Mutations in an antibody Fv against a histidine kinase

The target is a histidine kinase from Oscillospiraceae, possibly a single domain of it: MDTAIKDGDFQTNGSGLPVRISGAQELLQRVMFRLTVKKGSFFYDQQLGSRLYTLKGSYGNREALSETAMQMVREALKPMAEVTPLGVRAGMTGPDQLSLTVSLLADRKQMELEVLI

The starting Fv, with heavy (H:) and light (L:) chains each numbered sequentially, is: VH: EVQLQESGPSLVKPSQTLSLTCSVTGDSIILSSNSWIRKFPGNKLEYMGYIKSLGSTSYHPSLKSRISITRDTSKNQYYLQLNSVTTEDTATYYCARLTEPYWGQGTSVTVSS VL: DIVLTQSPATLSVTPGDSVSLSCRASQSVLNELHWYQQKSHESPRLLIKYATESSSGIPSRFSGSGSGTDFTLSINSVETEDFGMYFCQQNLFRPHTFGGGTKLEIK

The two are predicted to dock like this:
Amino acid sequence: MDTAIKDGDFQTNGSGLPVRISGAQELLQRVMFRLTVKKGSFFYDQQLGSRLYTLKGSYGNREALSETAMQMVREALKPMAEVTPLGVRAGMTGPDQLSLTVSLLADRKQMELEVLI
Amino acid sequence: EVQLQESGPSLVKPSQTLSLTCSVTGDSIILSSNSWIRKFPGNKLEYMGYIKSLGSTSYHPSLKSRISITRDTSKNQYYLQLNSVTTEDTATYYCARLTEPYWGQGTSVTVSS
Amino acid sequence: DIVLTQSPATLSVTPGDSVSLSCRASQSVLNELHWYQQKSHESPRLLIKYATESSSGIPSRFSGSGSGTDFTLSINSVETEDFGMYFCQQNLFRPHTFGGGTKLEIK
Repeated sequence: MDTAIKDGDFQTNGSGLPVRISGAQELLQRVMFRLTVKKGSFFYDQQLGSRLYTLKGSYGNREALSETAMQMVREALKPMAEVTPLGVRAGMTGPDQLSLTVSLLADRKQMELEVLI
Repeated sequence: EVQLQESGPSLVKPSQTLSLTCSVTGDSIILSSNSWIRKFPGNKLEYMGYIKSLGSTSYHPSLKSRISITRDTSKNQYYLQLNSVTTEDTATYYCARLTEPYWGQGTSVTVSS
Repeated sequence: DIVLTQSPATLSVTPGDSVSLSCRASQSVLNELHWYQQKSHESPRLLIKYATESSSGIPSRFSGSGSGTDFTLSINSVETEDFGMYFCQQNLFRPHTFGGGTKLEIK
């Protein structure tokens, strides 16, 4: 969560860009964390994380994989009310590594992240 | 509207480092992956690599030993460094987002002694 | 690396003709196949994304079809502004690759 906004839209960091850009980076980091932590592995919050790790080795049907991945992304990001998952596309970075491109909407801006499984 | 613009030298000597800048306006570079692509004489296109939303990179394997893609999010710019260039690196260099319709105008780089 | 083979290398046509450009992938890229147009001294322009989806602002005479390994870009009633290079591109596998291109030229 970014609480740096005070008098108006933005505060600059001396480079001329608004502080809100750092807020989007923080948001994307929190999303990445929720997508890469194995759901159930944190004792004090069993709902934190995602089941995306279970998709490792699932190479046969990419359309079904993308639909399943989307369900897992929605599940993992449900506690983040400020984020709406838009879609997931599955790719390959090698014979045993999946690349998931996750599209998101937050603060009326479309964003994407790439998650390696 | 998102706009991308390449800048840098048009002539680089062999064995030197090619350094290019992509300046982006209209949207933050942290919202998506940002790429470098080059077009060789003869109209062959090569996807060189990209920098992801959180700053990690992915490079073409043939370039991995000599390419570096970096960024400065406060300037909304990302950069290409290609070390140890040869005449085979002569090309037009583009910054781009491939599945979004945003390409720079391209900058021609000649590697020659 | 995924090789994208485009054919024909050159296609000579008269304005008003309808044409099909082929792109074949060395292995399945599902629907992660995109088509670009590049005219002389211009940047590439995205025409078709995900094999069949028209990019914003692209004339309806451009359409894409195919999946897996065989893809086609169709141009219905070619106009004089359509002459130039056409490239297919895949981004399912790394490294991301382009086809060698098809030149569409006036007969």

All structures and binding changes here are computed predictions, not measurements.

The first design is L:Glu32→Asp in CDR-L1, where the glutamate forms a salt bridge with Arg89 on a target strand (target residues carry no prefix). The result is a predicted gain, and the mutation is kept. Aspartate instead packs against Arg62, in a helix, and forms a salt bridge with it. The shorter side chain probably places the same charge more favorably.

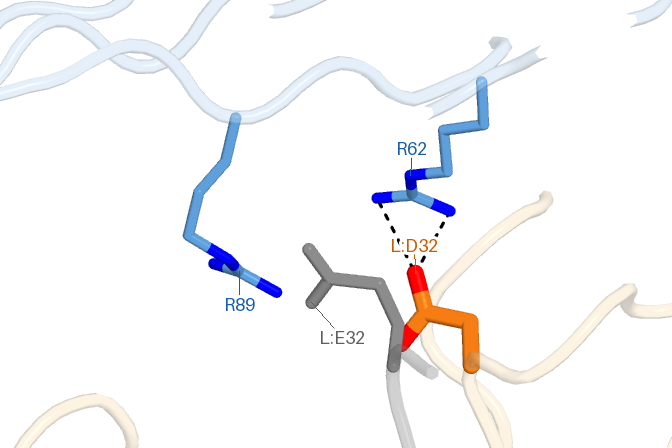
L:Glu32→Asp near Arg62 and Arg89, with the old side chain gray, the new one orange and target residues blue. Throughout, dashed lines are the polar contacts of just the one model drawn; the text follows the consensus of the predictions, so the two can differ.

L:Phe93→Tyr alters a CDR-L3 ring that rests on Met92. Predicted binding is about level with the best design so far, so phenylalanine stays. Tyrosine packs the same way, and its hydroxyl appears to add nothing.

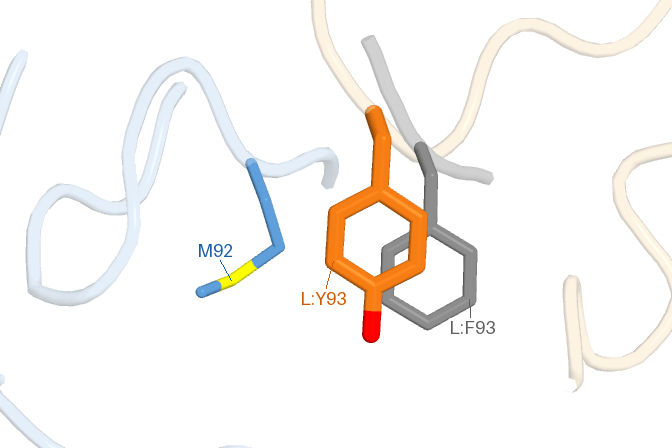
L:Phe93→Tyr beside Met92.

In CDR-L2, L:Tyr50→His replaces a residue that packs against Arg89 and hydrogen-bonds to it. No clear change is predicted, and tyrosine is retained. Histidine only grazes Arg89, which suggests that this contact contributes little.

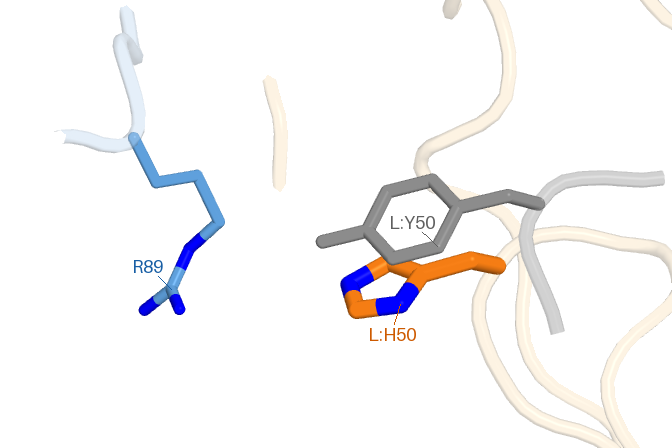
L:Tyr50→His beside Arg89.

Next comes H:Tyr50→Ser + L:Arg94→Ser. The CDR-H2 tyrosine packs against and hydrogen-bonds to Glu114. The CDR-L3 arginine forms a salt bridge with that same glutamate, hydrogen-bonds to Ser99 and the Met92 backbone, and touches Thr93. The pair is predicted to destabilize the complex severely and is dropped. The binder shifts, H:Ser50 has no steady contact, and L:Ser94 keeps only Met92 and Thr93. Stripping Glu114 of both partners is a likely cause, though the blame cannot be divided between the mutations.

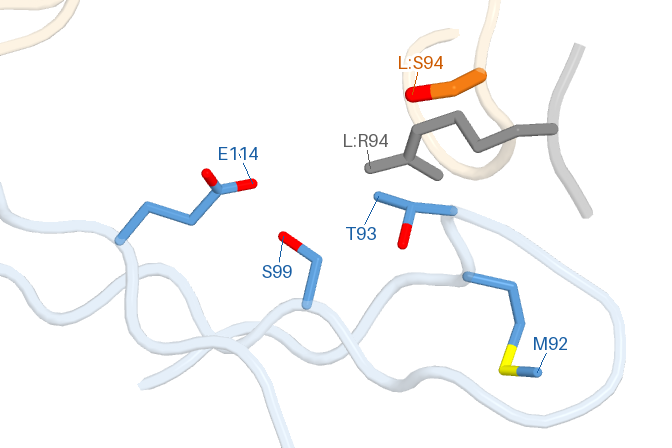
L:Arg94→Ser with Met92, Thr93, Ser99 and Glu114.

H:Ser32→Thr + L:Leu30→Trp changes a CDR-H1 residue lying against Glu112 and a CDR-L1 residue lying against Arg62. Together they give a predicted gain, and both join L:Asp32 in the best design so far. Threonine hydrogen-bonds to Glu112, while tryptophan offers Arg62 a broad ring of the kind arginine often favors. Either or both could be responsible.

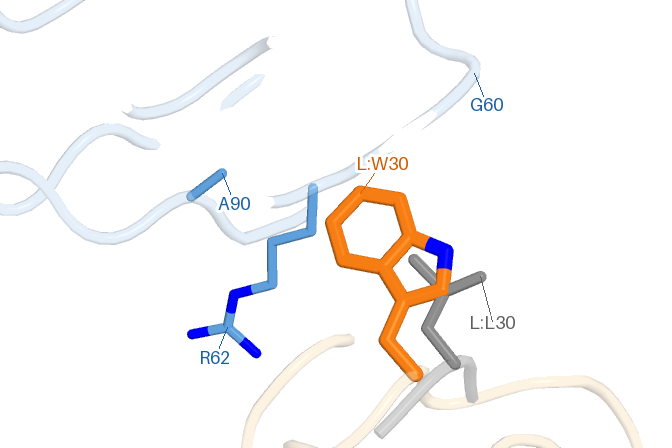
L:Leu30→Trp with Gly60, Arg62 and Ala90.

H:Tyr50→Trp returns to the tyrosine that packs against and hydrogen-bonds to Glu114, this time alone. It brings a predicted loss and is set aside. Tryptophan hardly reaches the glutamate. Like serine, it fails to reproduce the hydrogen bond, so the position seems to need a hydroxyl held at tyrosine's distance.

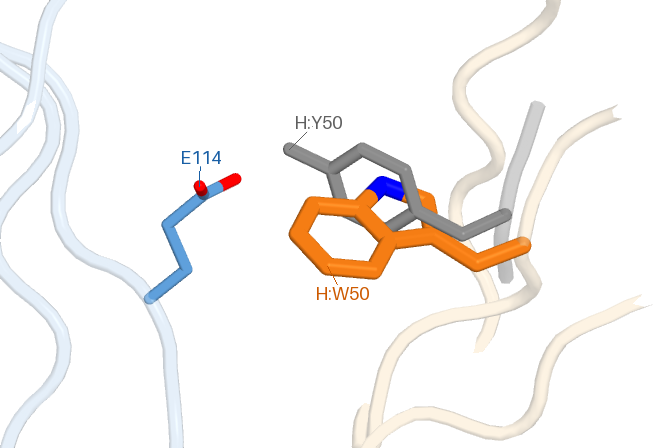
H:Tyr50→Trp beside Glu114.

In CDR-L3, L:Leu92 touches Gly91 and makes a backbone hydrogen bond with Met92. L:Leu92→Phe is predicted to stabilize the complex and is carried forward. The backbone bond survives, and the ring spreads over Arg62, Ala90, Gly91 and Met92. The binder also shifts, and L:Trp30 gains contact with Asn61. The small alanine and glycine probably leave a surface that a flat ring covers well.

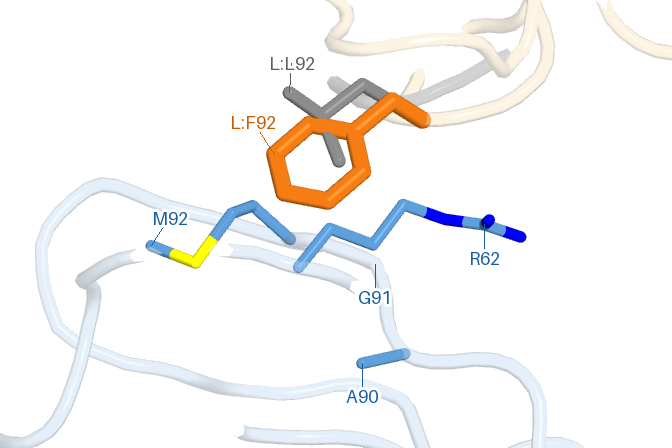
L:Leu92→Phe with Arg62, Ala90, Gly91 and Met92.

H:Leu31→Tyr changes a CDR-H1 residue that packs on Met111 and bonds backbone to backbone with Glu112. The prediction hardly moves, and leucine remains. Tyrosine preserves both interactions and also reaches Lys109, without evident benefit. The backbone pairing may matter more here than side-chain size.

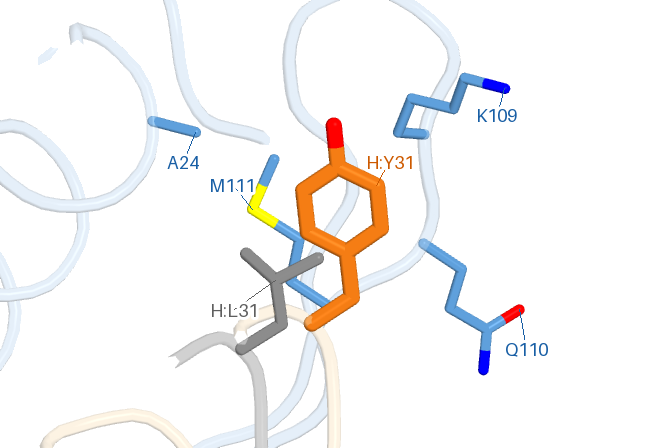
H:Leu31→Tyr with Ala24, Lys109, Gln110 and Met111.

The next design is H:Ser28→Ala + H:Leu54→Ser. The CDR-H1 serine just brushes Ile21, while the CDR-H2 leucine nestles against Leu113 and the helical residues Leu28, Gln29 and Met32. A predicted loss follows, and neither mutation is kept. Alanine has no steady contact, and H:Ser54 only skims Leu28. Elsewhere, H:Ser53 meets Leu28, and L:Asn31 and L:Asp32 engage Arg89, but H:Tyr50 loses its packing on Glu114 and L:Tyr50 its hydrogen bond to Arg89. Vacating the largely hydrophobic patch is the likelier cause, although this design does not isolate it.

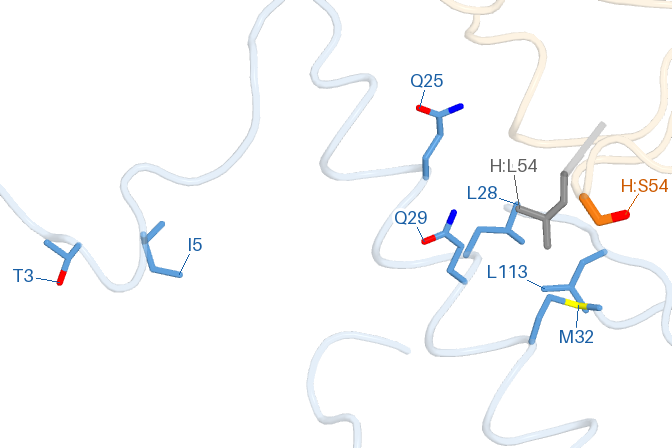
H:Leu54→Ser with nearby residues including Leu28, Gln29, Met32 and Leu113.

H:Thr99→Lys lengthens a CDR-H3 residue that lightly touches Arg89 and Glu112. Predicted binding is essentially unchanged, so threonine stays. Lysine hydrogen-bonds to Gln110 and packs against Glu112, but a salt bridge between H:Lys52 and Glu114 disappears. These effects may cancel.

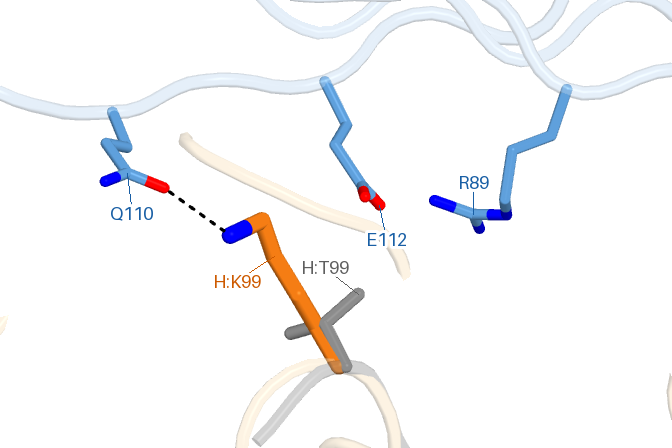
H:Thr99→Lys with Arg89, Gln110 and Glu112.

H:Leu54→Phe puts a ring in place of the leucine contacting Leu28, Gln29, Met32 and Leu113. The predicted loss is large, and the mutation is discarded. Phenylalanine holds the helix and reaches Asp9 but gives up Leu113. The binder moves, and L:Tyr50 loses its hydrogen bond to Arg89. Hydrophobicity alone seems insufficient, as the site probably needs leucine's shape too.

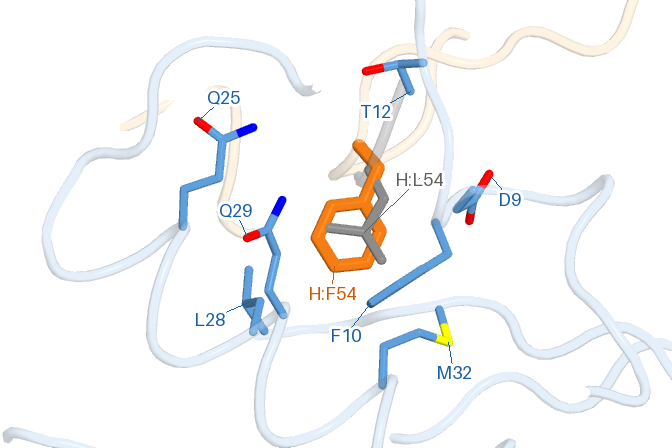
H:Leu54→Phe with nearby residues including Asp9, Leu28, Gln29 and Met32.

L:Phe92→Ile replaces the ring covering Arg62, Ala90, Gly91 and Met92. This is predicted to destabilize the complex, so phenylalanine is retained. Isoleucine keeps the backbone bond with Met92 but packs only against Arg62. As with the original leucine, a branched aliphatic side chain apparently covers too little of this surface.

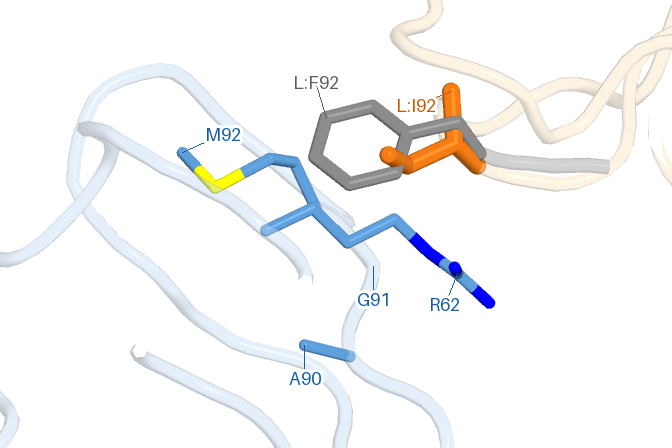
L:Phe92→Ile with Arg62, Ala90, Gly91 and Met92.

In CDR-H1, H:Ile30→Val trims a side chain resting on the helical residues Ile21, Ala24 and Gln25. The computed outcome is neutral, and isoleucine stays. Valine loses Ala24, and the H:Lys52 salt bridge to Glu114 again disappears, suggesting that neither contact is decisive.

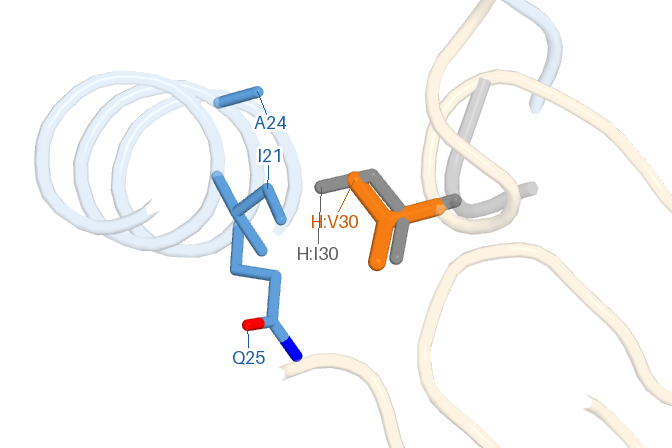
H:Ile30→Val with Ile21, Ala24 and Gln25.

L:His96→Tyr changes a CDR-L3 residue with no steady target contact. Neither gain nor loss is predicted, and histidine remains. Tyrosine does not engage the target either, which probably explains the indifference.

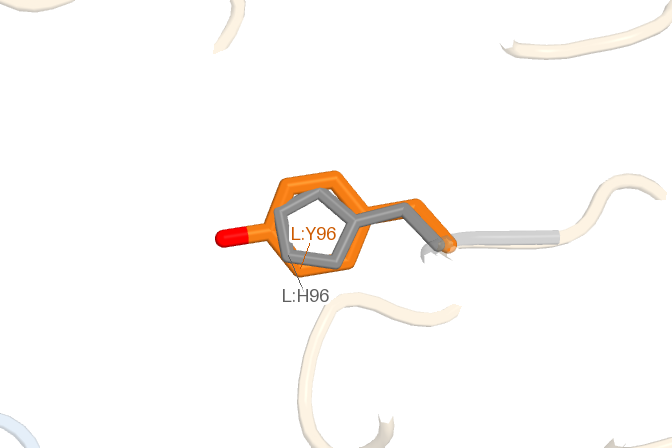
L:His96→Tyr, with no target residue close enough to be drawn.

H:Leu54→Tyr again replaces the leucine that spans Leu28, Gln29, Met32 and Leu113. It gives a predicted loss and is not adopted. Tyrosine packs on the helix but, like serine and phenylalanine, misses Leu113, supporting the idea that leucine fits between helix and strand. The contacts do not clearly explain why tyrosine costs less than phenylalanine.

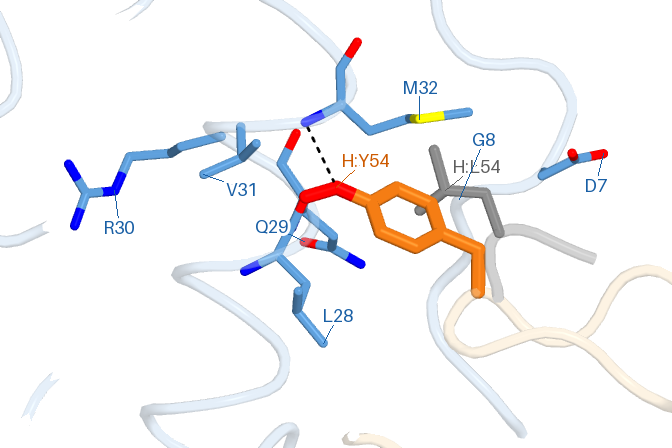
H:Leu54→Tyr with nearby residues including Leu28, Gln29 and Met32.

The best design overall carries H:Ser32→Thr + L:Leu30→Trp + L:Glu32→Asp + L:Leu92→Phe. It shows a large predicted gain over the start, with a confidently modelled interface.

Its sequence is: VH: EVQLQESGPSLVKPSQTLSLTCSVTGDSIILTSNSWIRKFPGNKLEYMGYIKSLGSTSYHPSLKSRISITRDTSKNQYYLQLNSVTTEDTATYYCARLTEPYWGQGTSVTVSS VL: DIVLTQSPATLSVTPGDSVSLSCRASQSVWNDLHWYQQKSHESPRLLIKYATESSSGIPSRFSGSGSGTDFTLSINSVETEDFGMYFCQQNFFRPHTFGGGTKLEIK

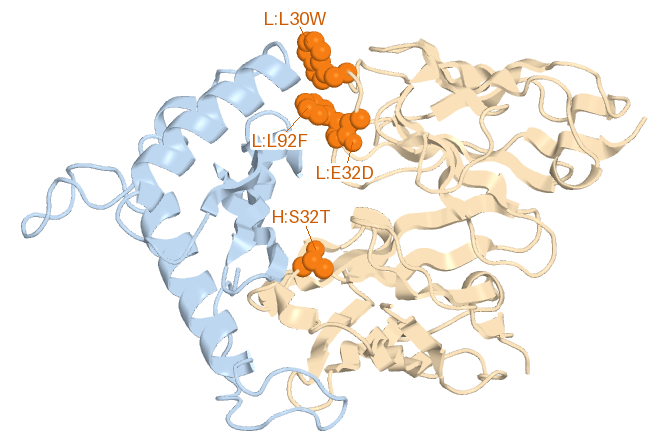
The final complex, with the target pale blue, the binder pale orange and side chains that differ from the start as orange spheres.

The predictions favor a binder that surrounds Arg62 and the neighboring Ala90–Met92 strand with a short acidic side chain at L:32 and a flat aromatic ring at L:92. Tryptophan at L:30 and a threonine hydrogen bond from H:32 to Glu112 are favored as a pair. Glu114 appears to want a well-placed hydroxyl from H:Tyr50, accompanied by the positive charge of L:Arg94. The patch of Leu28, Met32 and Leu113 prefers leucine at H:54. Backbone hydrogen bonds to Met92 and Glu112 persist throughout and seem worth preserving.

The predictions argue against aromatic rings at H:54, and probably a small polar residue there too. They also disfavor tryptophan at H:50, aliphatic residues at L:92, and shrinking H:Tyr50 and L:Arg94 together. H:30, H:31, H:99, L:50, L:93 and L:96 tolerate the substitutions tried, with no predicted benefit.